Target, a DUF6694 family lipoprotein from Proteus (possibly a single domain of it): MKKFLTVAVLSLFLIGCGEAKFKASSTDEIKQSMQLMKEELPAEQFAQLQKAVLKAMFEVGSTKGSDQEKQQLFKDKLDGKTAKEIIEMAEKK

Starting design, a nanobody (VHH) of 118 residues: QVQLQESGGGLVQAGGSLRLSCAASAAISSLIGVGWYRQAPGKERAAAAAAFGDGSTIAADSVKGRFTISRDNAKNTVYLQMNSLKPEDTAVYYCAAILNFGPDFDYWGQGTQVTVSS

The predicted pose of the binder on its target:
Amino acid sequence: MKKFLTVAVLSLFLIGCGEAKFKASSTDEIKQSMQLMKEELPAEQFAQLQKAVLKAMFEVGSTKGSDQEKQQLFKDKLDGKTAKEIIEMAEKK
Amino acid sequence: QVQLQESGGGLVQAGGSLRLSCAASAAISSLIGVGWYRQAPGKERAAAAAAFGDGSTIAADSVKGRFTISRDNAKNTVYLQMNSLKPEDTAVYYCAAILNFGPDFDYWGQGTQVTVSS
């Protein structure tokens, strides 16, 4: 089975059945999450997501702590959430 | 590798203005964004403001409305216009590059001192 079947199933899932969830356990997963959500969302909503994620980075960067503590705090804010949930979280406060 | 160099710091009276520059060794259009952090004597480094590749910006509440970020892509330079300066703004200001979304910034400059006298 080639990547085409995997891509087709993923694309159908993202378009028709569900929303991608942000994975924030590593830099590579964060990159992949942003790319997937860029493909999923209209440009205006993706811009809102970018701003929400950057707000989270900004907040984490303002905290005292080790690299590991900051990584965990960033993960706690974003991991497992859909783009809509992340945007709504940032807009609430 | 991206190298960042800040300039434009100095001594200024309260209520005055300064413009900081951050020159990048790589095209700033290839960065997700550039942020400004500051560290006052005896305090932790704190985020001040950031500008992103899509033109959006974010600023800490303490500087909102007073600090403005702008970019000159042709010069690979980001500016921080600092108005209505207060003694509390006294700090070393660092430019930092954002290549990847994540909990940390990828590259940092050497810093430039800003001193605001009362």

The site was a mostly helical surface of the target, where the hydrophobic I30, M34, V53, L54, M57 and F58 lay among polar and charged residues such as K31, Q50, K51 and K55. In the starting design, the binder's I32 (CDR1) and F52 (CDR2) rested against target L54, and its I58 (CDR2) against target K55 and F58. CDR3 met the target through I98, N100, F101 and P103, and the framework through Y37, E44 and A47.

Every structure and every statement about binding here came from computational prediction, not from measurement. Residues are numbered sequentially along each chain, not by an antibody scheme. Each trial made a mutation in the working design, the best binder up to that point, and was compared with it.

Trial 1, F52H in CDR2, left predicted affinity about the same. The phenylalanine had lain against target L54, and the histidine kept that contact while also reaching target Q50. A smaller, more polar ring could apparently cover the leucine about as well, but it offered no advantage, and F52 stayed.

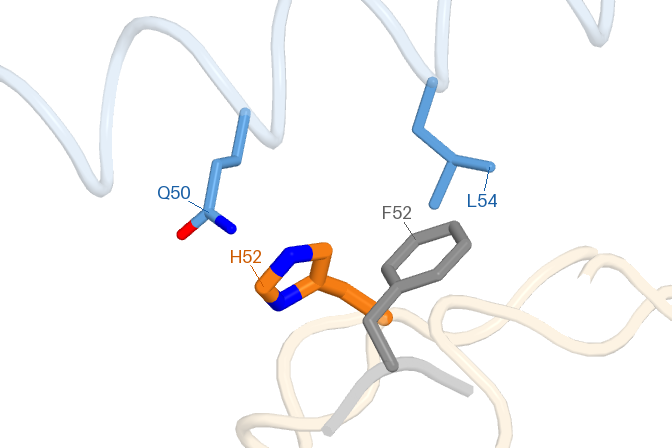
F52H beside target Q50 and L54, with the old side chain in gray, the new one in orange and the target's residues in blue. In every panel, a dashed line is a polar contact in that particular model; a bond that most other predictions lack is treated as absent in the text.

In trial 2, G102F in CDR3 was predicted to impair binding. The glycine had only grazed target I30, M57 and F74, and with phenylalanine the binder could not be placed reliably on the target. Those hydrophobic neighbours might seem to invite a ring, but there may have been no room for one, or the loop may have needed a backbone shape that favors glycine. G102 was retained.

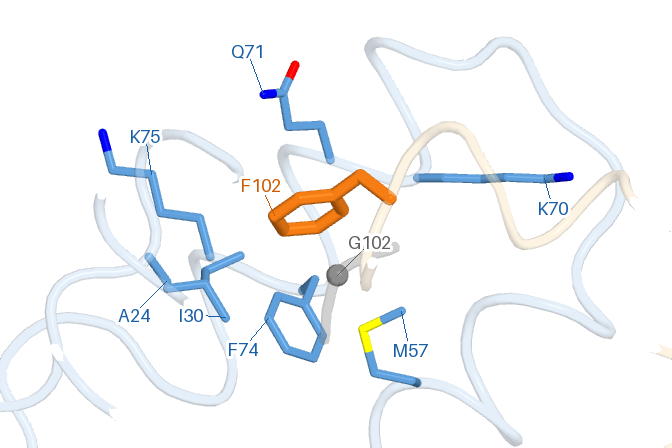
G102F with the surrounding target residues, including I30, M57 and F74.

Trial 3 introduced F52R, and predicted affinity fell. The ring's contact with target L54 gave way to a complex too uncertain to interpret. Arginine is a flexible, charged substitute for an aromatic ring, and its charge would probably be unwelcome near target K51 and K55. The mutation was dropped.

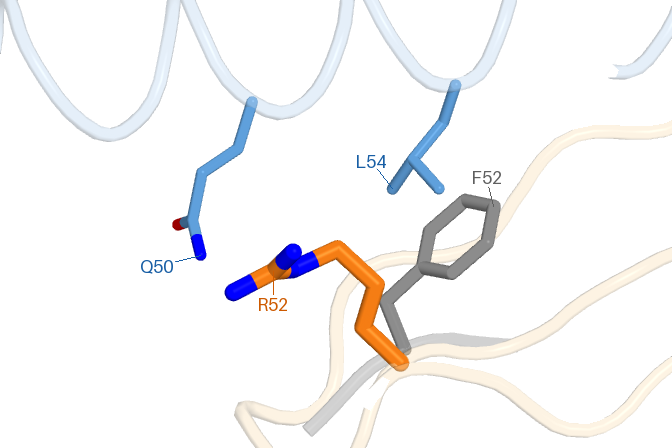
F52R near target Q50 and L54, with the variant laid onto the earlier design's pose.

With F52Y, in trial 4, predicted binding was essentially unchanged. Tyrosine preserved the contact with target L54, added one with K51 and formed a hydrogen bond to the backbone of target K55. A new hydrogen bond need not be a net gain, since the partners give up water to make it. The starting sequence remained the working design.

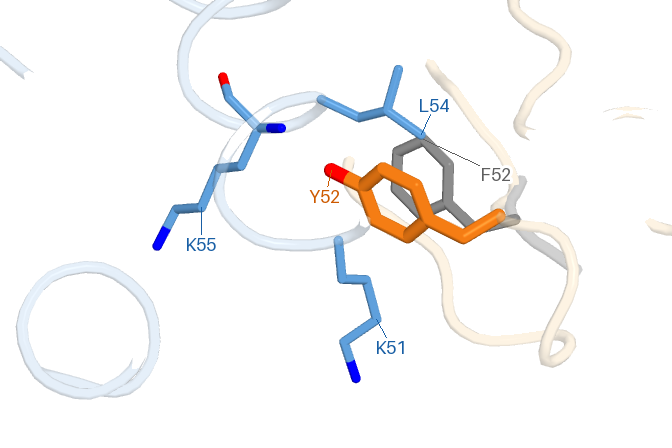
F52Y with target K51, L54 and K55, the old binder laid onto the new pose.

Trial 5 made I58L in CDR2, and the variant was predicted to bind much more tightly. Leucine touched the same target residues as isoleucine, K55 and F58, so the differences showed up elsewhere. Binder I32 gained a contact with target Q50, binder D54 met target K51, and the backbone of binder P103 formed a hydrogen bond to target K31. Meanwhile the binder's I98, N100 and P103 lost their side contacts with target M57, K31 and Q71, respectively.

Leucine branches one carbon farther from the backbone than isoleucine. That shape may have fitted better between the target's aromatic ring and the aliphatic stem of its lysine, letting the whole binder settle differently. I58L entered the working design.

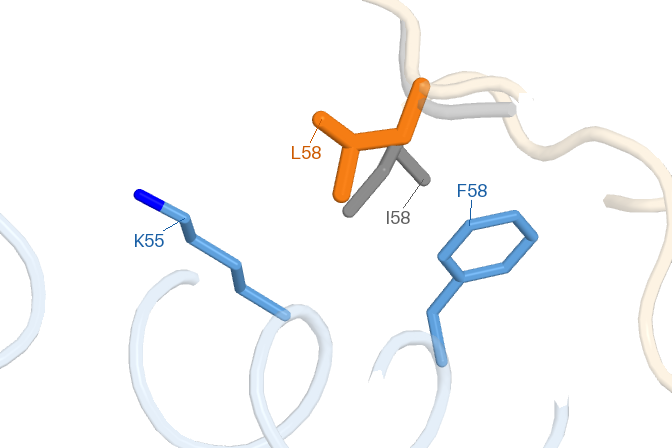
I58L against target K55 and F58, the old binder laid onto the new pose.

Predicted affinity was lower after trial 6, F101L in CDR3. The phenylalanine had occupied a largely hydrophobic patch formed by target I30, M34, Q50, V53, L54 and M57. Leucine kept only M34 from that group and lay instead against target Q35, K38 and F46. Hydrophobic character alone was evidently not enough, and the broad, flat ring was probably what held the loop in this patch. F101 was kept.

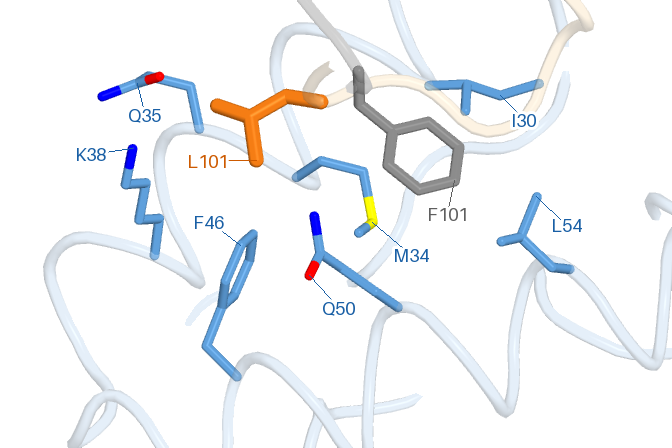
F101L among target I30, M34, Q35, K38, F46, Q50 and L54.

In trial 7, D106M in CDR3 was predicted to impair binding severely. The aspartate had made no consistent contact with the target, yet the methionine variant had no dependable bound arrangement. The contacts did not explain this. The aspartate may have helped to shape CDR3 from its base, and it stayed in place.

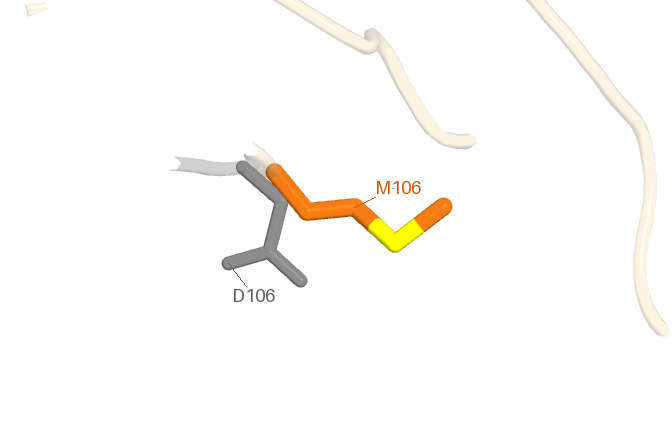
D106M, with the variant laid onto the earlier design's pose and no target residue close enough to be drawn.

Trial 8, A50I in CDR2, was predicted to improve binding. Alanine had reached only target F58, whereas isoleucine spanned both F58 and L54. These target residues lie one helical turn apart on the same face, and the larger aliphatic side chain probably filled space over them that a methyl group had left open. The working design now carried I58L and A50I.

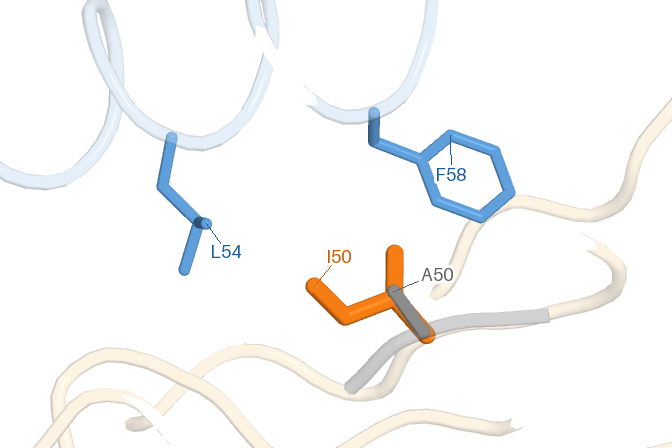
A50I next to target L54 and F58.

Trial 9 applied F52Y to this newer background, and predicted affinity fell sharply. By now the phenylalanine lay against target K51, L54 and K55. Tyrosine again made a hydrogen bond to the K55 backbone, but of those packing contacts it kept only L54. Binder I32 lost target Q50 and binder A47 lost target S62, while binder E44 moved away from the like charge of target D67. Binder I98 regained target M57, and binder P103 met target Q71 and F74.

Several of these contacts recalled the starting design, which suggested that accommodating the hydroxyl partly undid the newer fit. A mutation that had been neutral in one background was costly in another, and F52 remained.

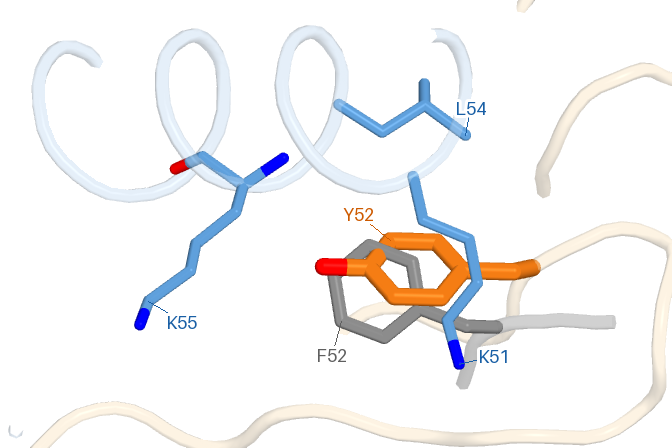
F52Y in the newer background, with target K51, L54 and K55.

The variant in trial 10, L58V, was predicted to bind much more weakly. Leucine had bridged target K55 and F58, while valine left the binder's position on the target uncertain. Valine is shorter and, like the original isoleucine, branches next to the backbone, so it probably lacked both the reach and the shape for this spot. L58 was retained.

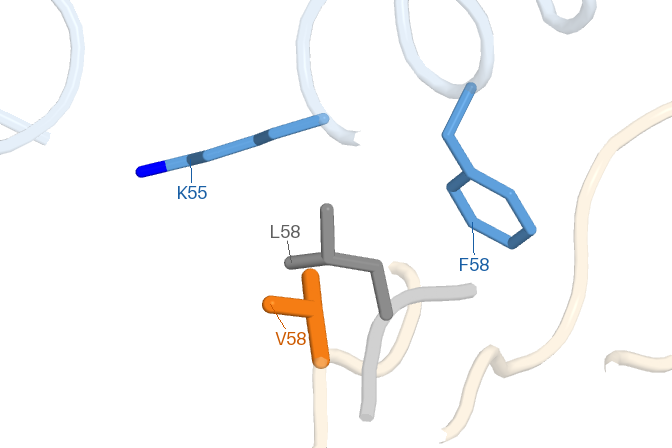
L58V with target K55 and F58.

Trial 11 placed I32W in CDR1, and predicted affinity was far lower. Isoleucine had touched target Q50 and L54, but tryptophan touched only Q50, and binder F105 also lost its contact with target K31. The indole was probably too bulky to sit against L54 among the other binder residues gathered there. The working design kept I32.

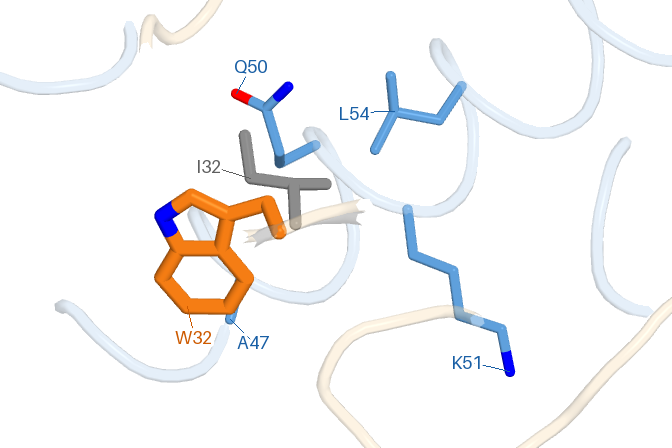
I32W near target A47, Q50, K51 and L54.

In trial 12, I50G was predicted to impair binding greatly. Where isoleucine had covered target L54 and F58, glycine made only a faint contact with F58. Removing the side chain presumably opened a gap over the hydrophobic face of the helix, and it may also have loosened the binder's backbone. Together with trial 8, this argued for aliphatic bulk at this position, and I50 stayed.

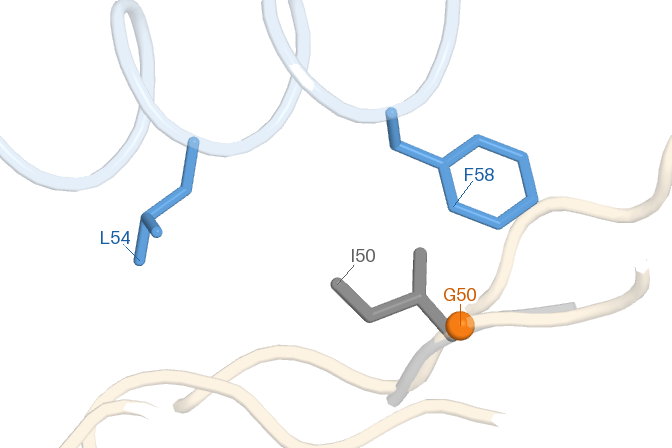
I50G with target L54 and F58.

Predicted affinity dropped steeply in trial 13, D54E in CDR2. Aspartate and glutamate both lay against target K51 and both formed a salt bridge with it, so the contacts did not account for the loss. The extra methylene might have made the bridge more costly to hold in place, or glutamate might have suited the turn of the loop less well. D54 was kept.

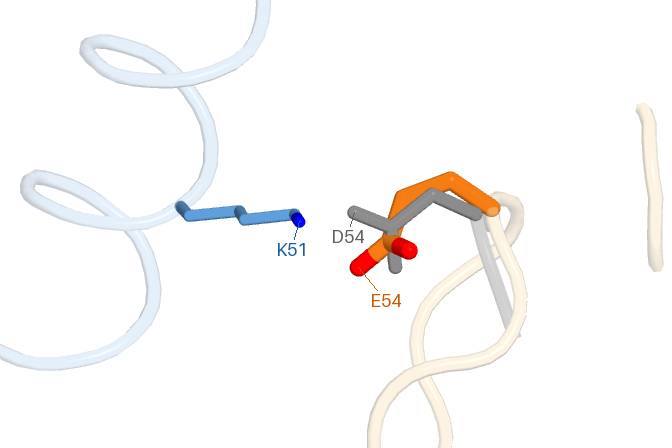
D54E with target K51, the old binder laid onto the new pose.

Trial 14 made I98V in CDR3, and predicted affinity rose. Both side chains touched target L54, and no change in contacts explained the gain. Valine keeps the branching of isoleucine with one carbon fewer, which may have eased crowding where several binder residues converged on the same leucine. I98V joined I58L and A50I in the working design.

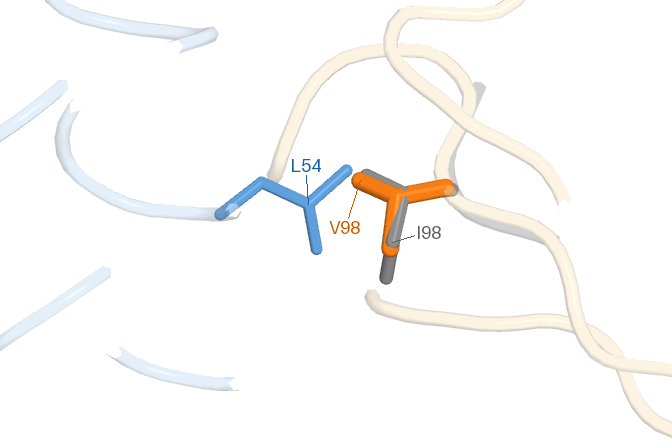
I98V against target L54.

With L58P, in trial 15, the binder was predicted to bind far more weakly. Proline still met target F58 but no longer touched K55. Binder F52 lost its contact with target K51, binder S56 lost its hydrogen bond to that lysine, and the bond from the binder's P103 backbone to target K31 disappeared. New contacts from binder E44 to target G65 and from P103 to target Q71 did not compensate. Proline is short and has no backbone NH, so it may have distorted the strand as well as losing reach. The mutation was discarded.

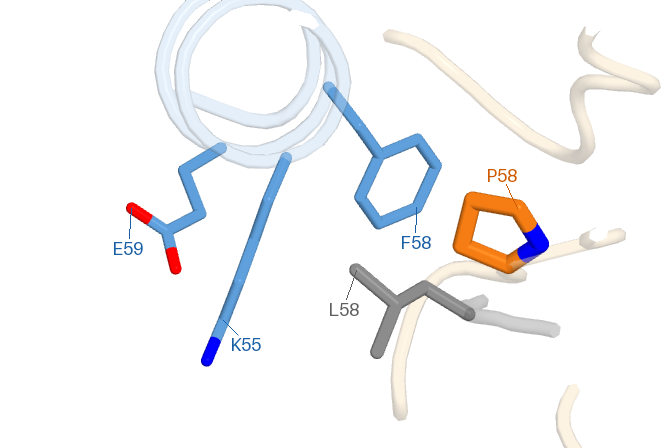
L58P with target K55, F58 and E59.

In trial 16, P103I in CDR3 was predicted to impair binding. The proline's backbone had accepted a hydrogen bond from target K31, whereas isoleucine made no lasting contact with the target. Binder F101 also lost target Q50 and L54, and binder F105 lost target T27. The rigid proline probably held the loop in a shape that presented both phenylalanines, and it was retained.

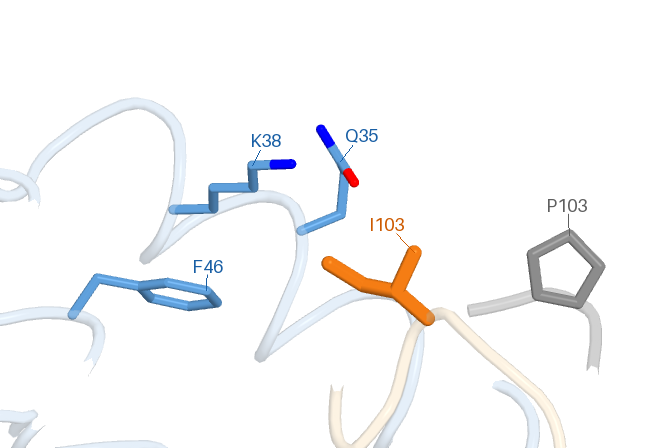
P103I with target Q35, K38 and F46, the old binder laid onto the new pose.

Trial 17, V98L, gave a much lower predicted affinity. Leucine kept the valine's contact with target L54 and extended to M57, but the rest of CDR3 rearranged. Binder P103 lost its hydrogen bond to target K31 and lay against T27 and I30, while binder F105 left those same target residues for L54. The longer side chain seemed to displace its neighbours, consistent with valine having done better than isoleucine too. V98 stayed.

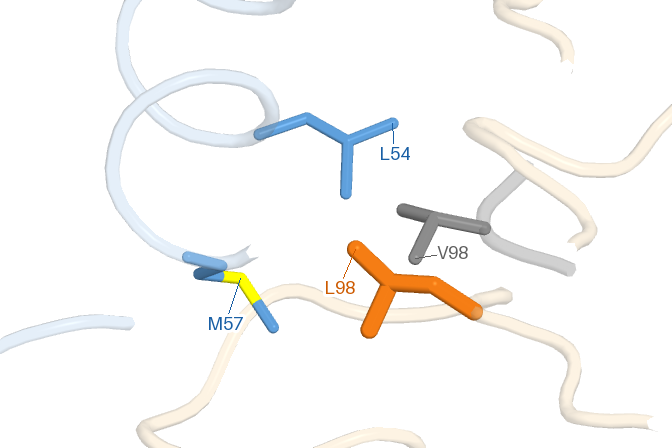
V98L with target L54 and M57.

The best design overall was the one reached in trial 14, carrying A50I, I58L and I98V. It was predicted to bind much more tightly than the starting design, and its interface was modelled with confidence.

Final design: QVQLQESGGGLVQAGGSLRLSCAASAAISSLIGVGWYRQAPGKERAAAAIAFGDGSTLAADSVKGRFTISRDNAKNTVYLQMNSLKPEDTAVYYCAAVLNFGPDFDYWGQGTQVTVSS

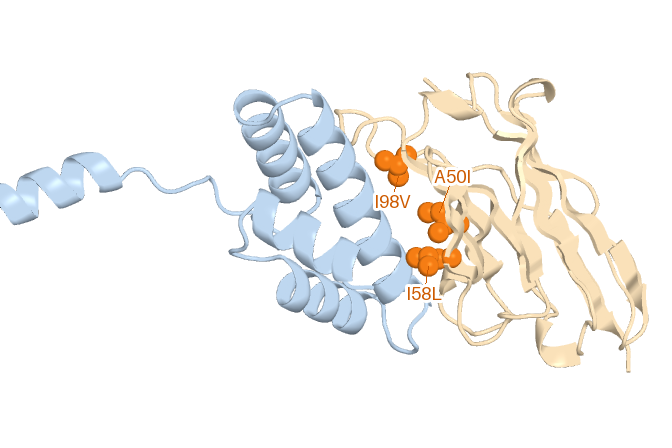
The whole final complex, with the target in pale blue, the binder in pale orange and the side chains that differ from the start as orange spheres.

Taken together, the predictions favored close, well-sized hydrophobic cover of the target helix bearing L54, M57 and F58. On the binder, that meant leucine at 58 against target K55 and F58, isoleucine at 50 across L54 and F58, and compact side chains beside L54, namely isoleucine at 32 and valine at 98. They favored phenylalanine at 52 along target K51, L54 and K55, and at 101 in the patch around target M34, V53 and M57. G102 and P103 appeared to maintain a CDR3 shape that placed binder F105 against target T27, I30, K31 and M57.

Polar contacts bordered this core in the final model. Binder D54 and S56 engaged target K51, and the P103 backbone engaged target K31. In the framework, the backbones of A47 and R45 bonded to target G61 and K70, though no trial mutated these positions.

The predictions disfavored extra bulk at binder positions 32, 98 and 102, glycine at 50, valine or proline at 58, and arginine at 52, as well as tyrosine there once L58 and I50 were in place. They also argued against replacing F101 with leucine, P103 with isoleucine, D54 with glutamate or the non-contacting D106 with methionine. On this surface, they favored exact side-chain shape and a preserved loop geometry over simply adding contacts.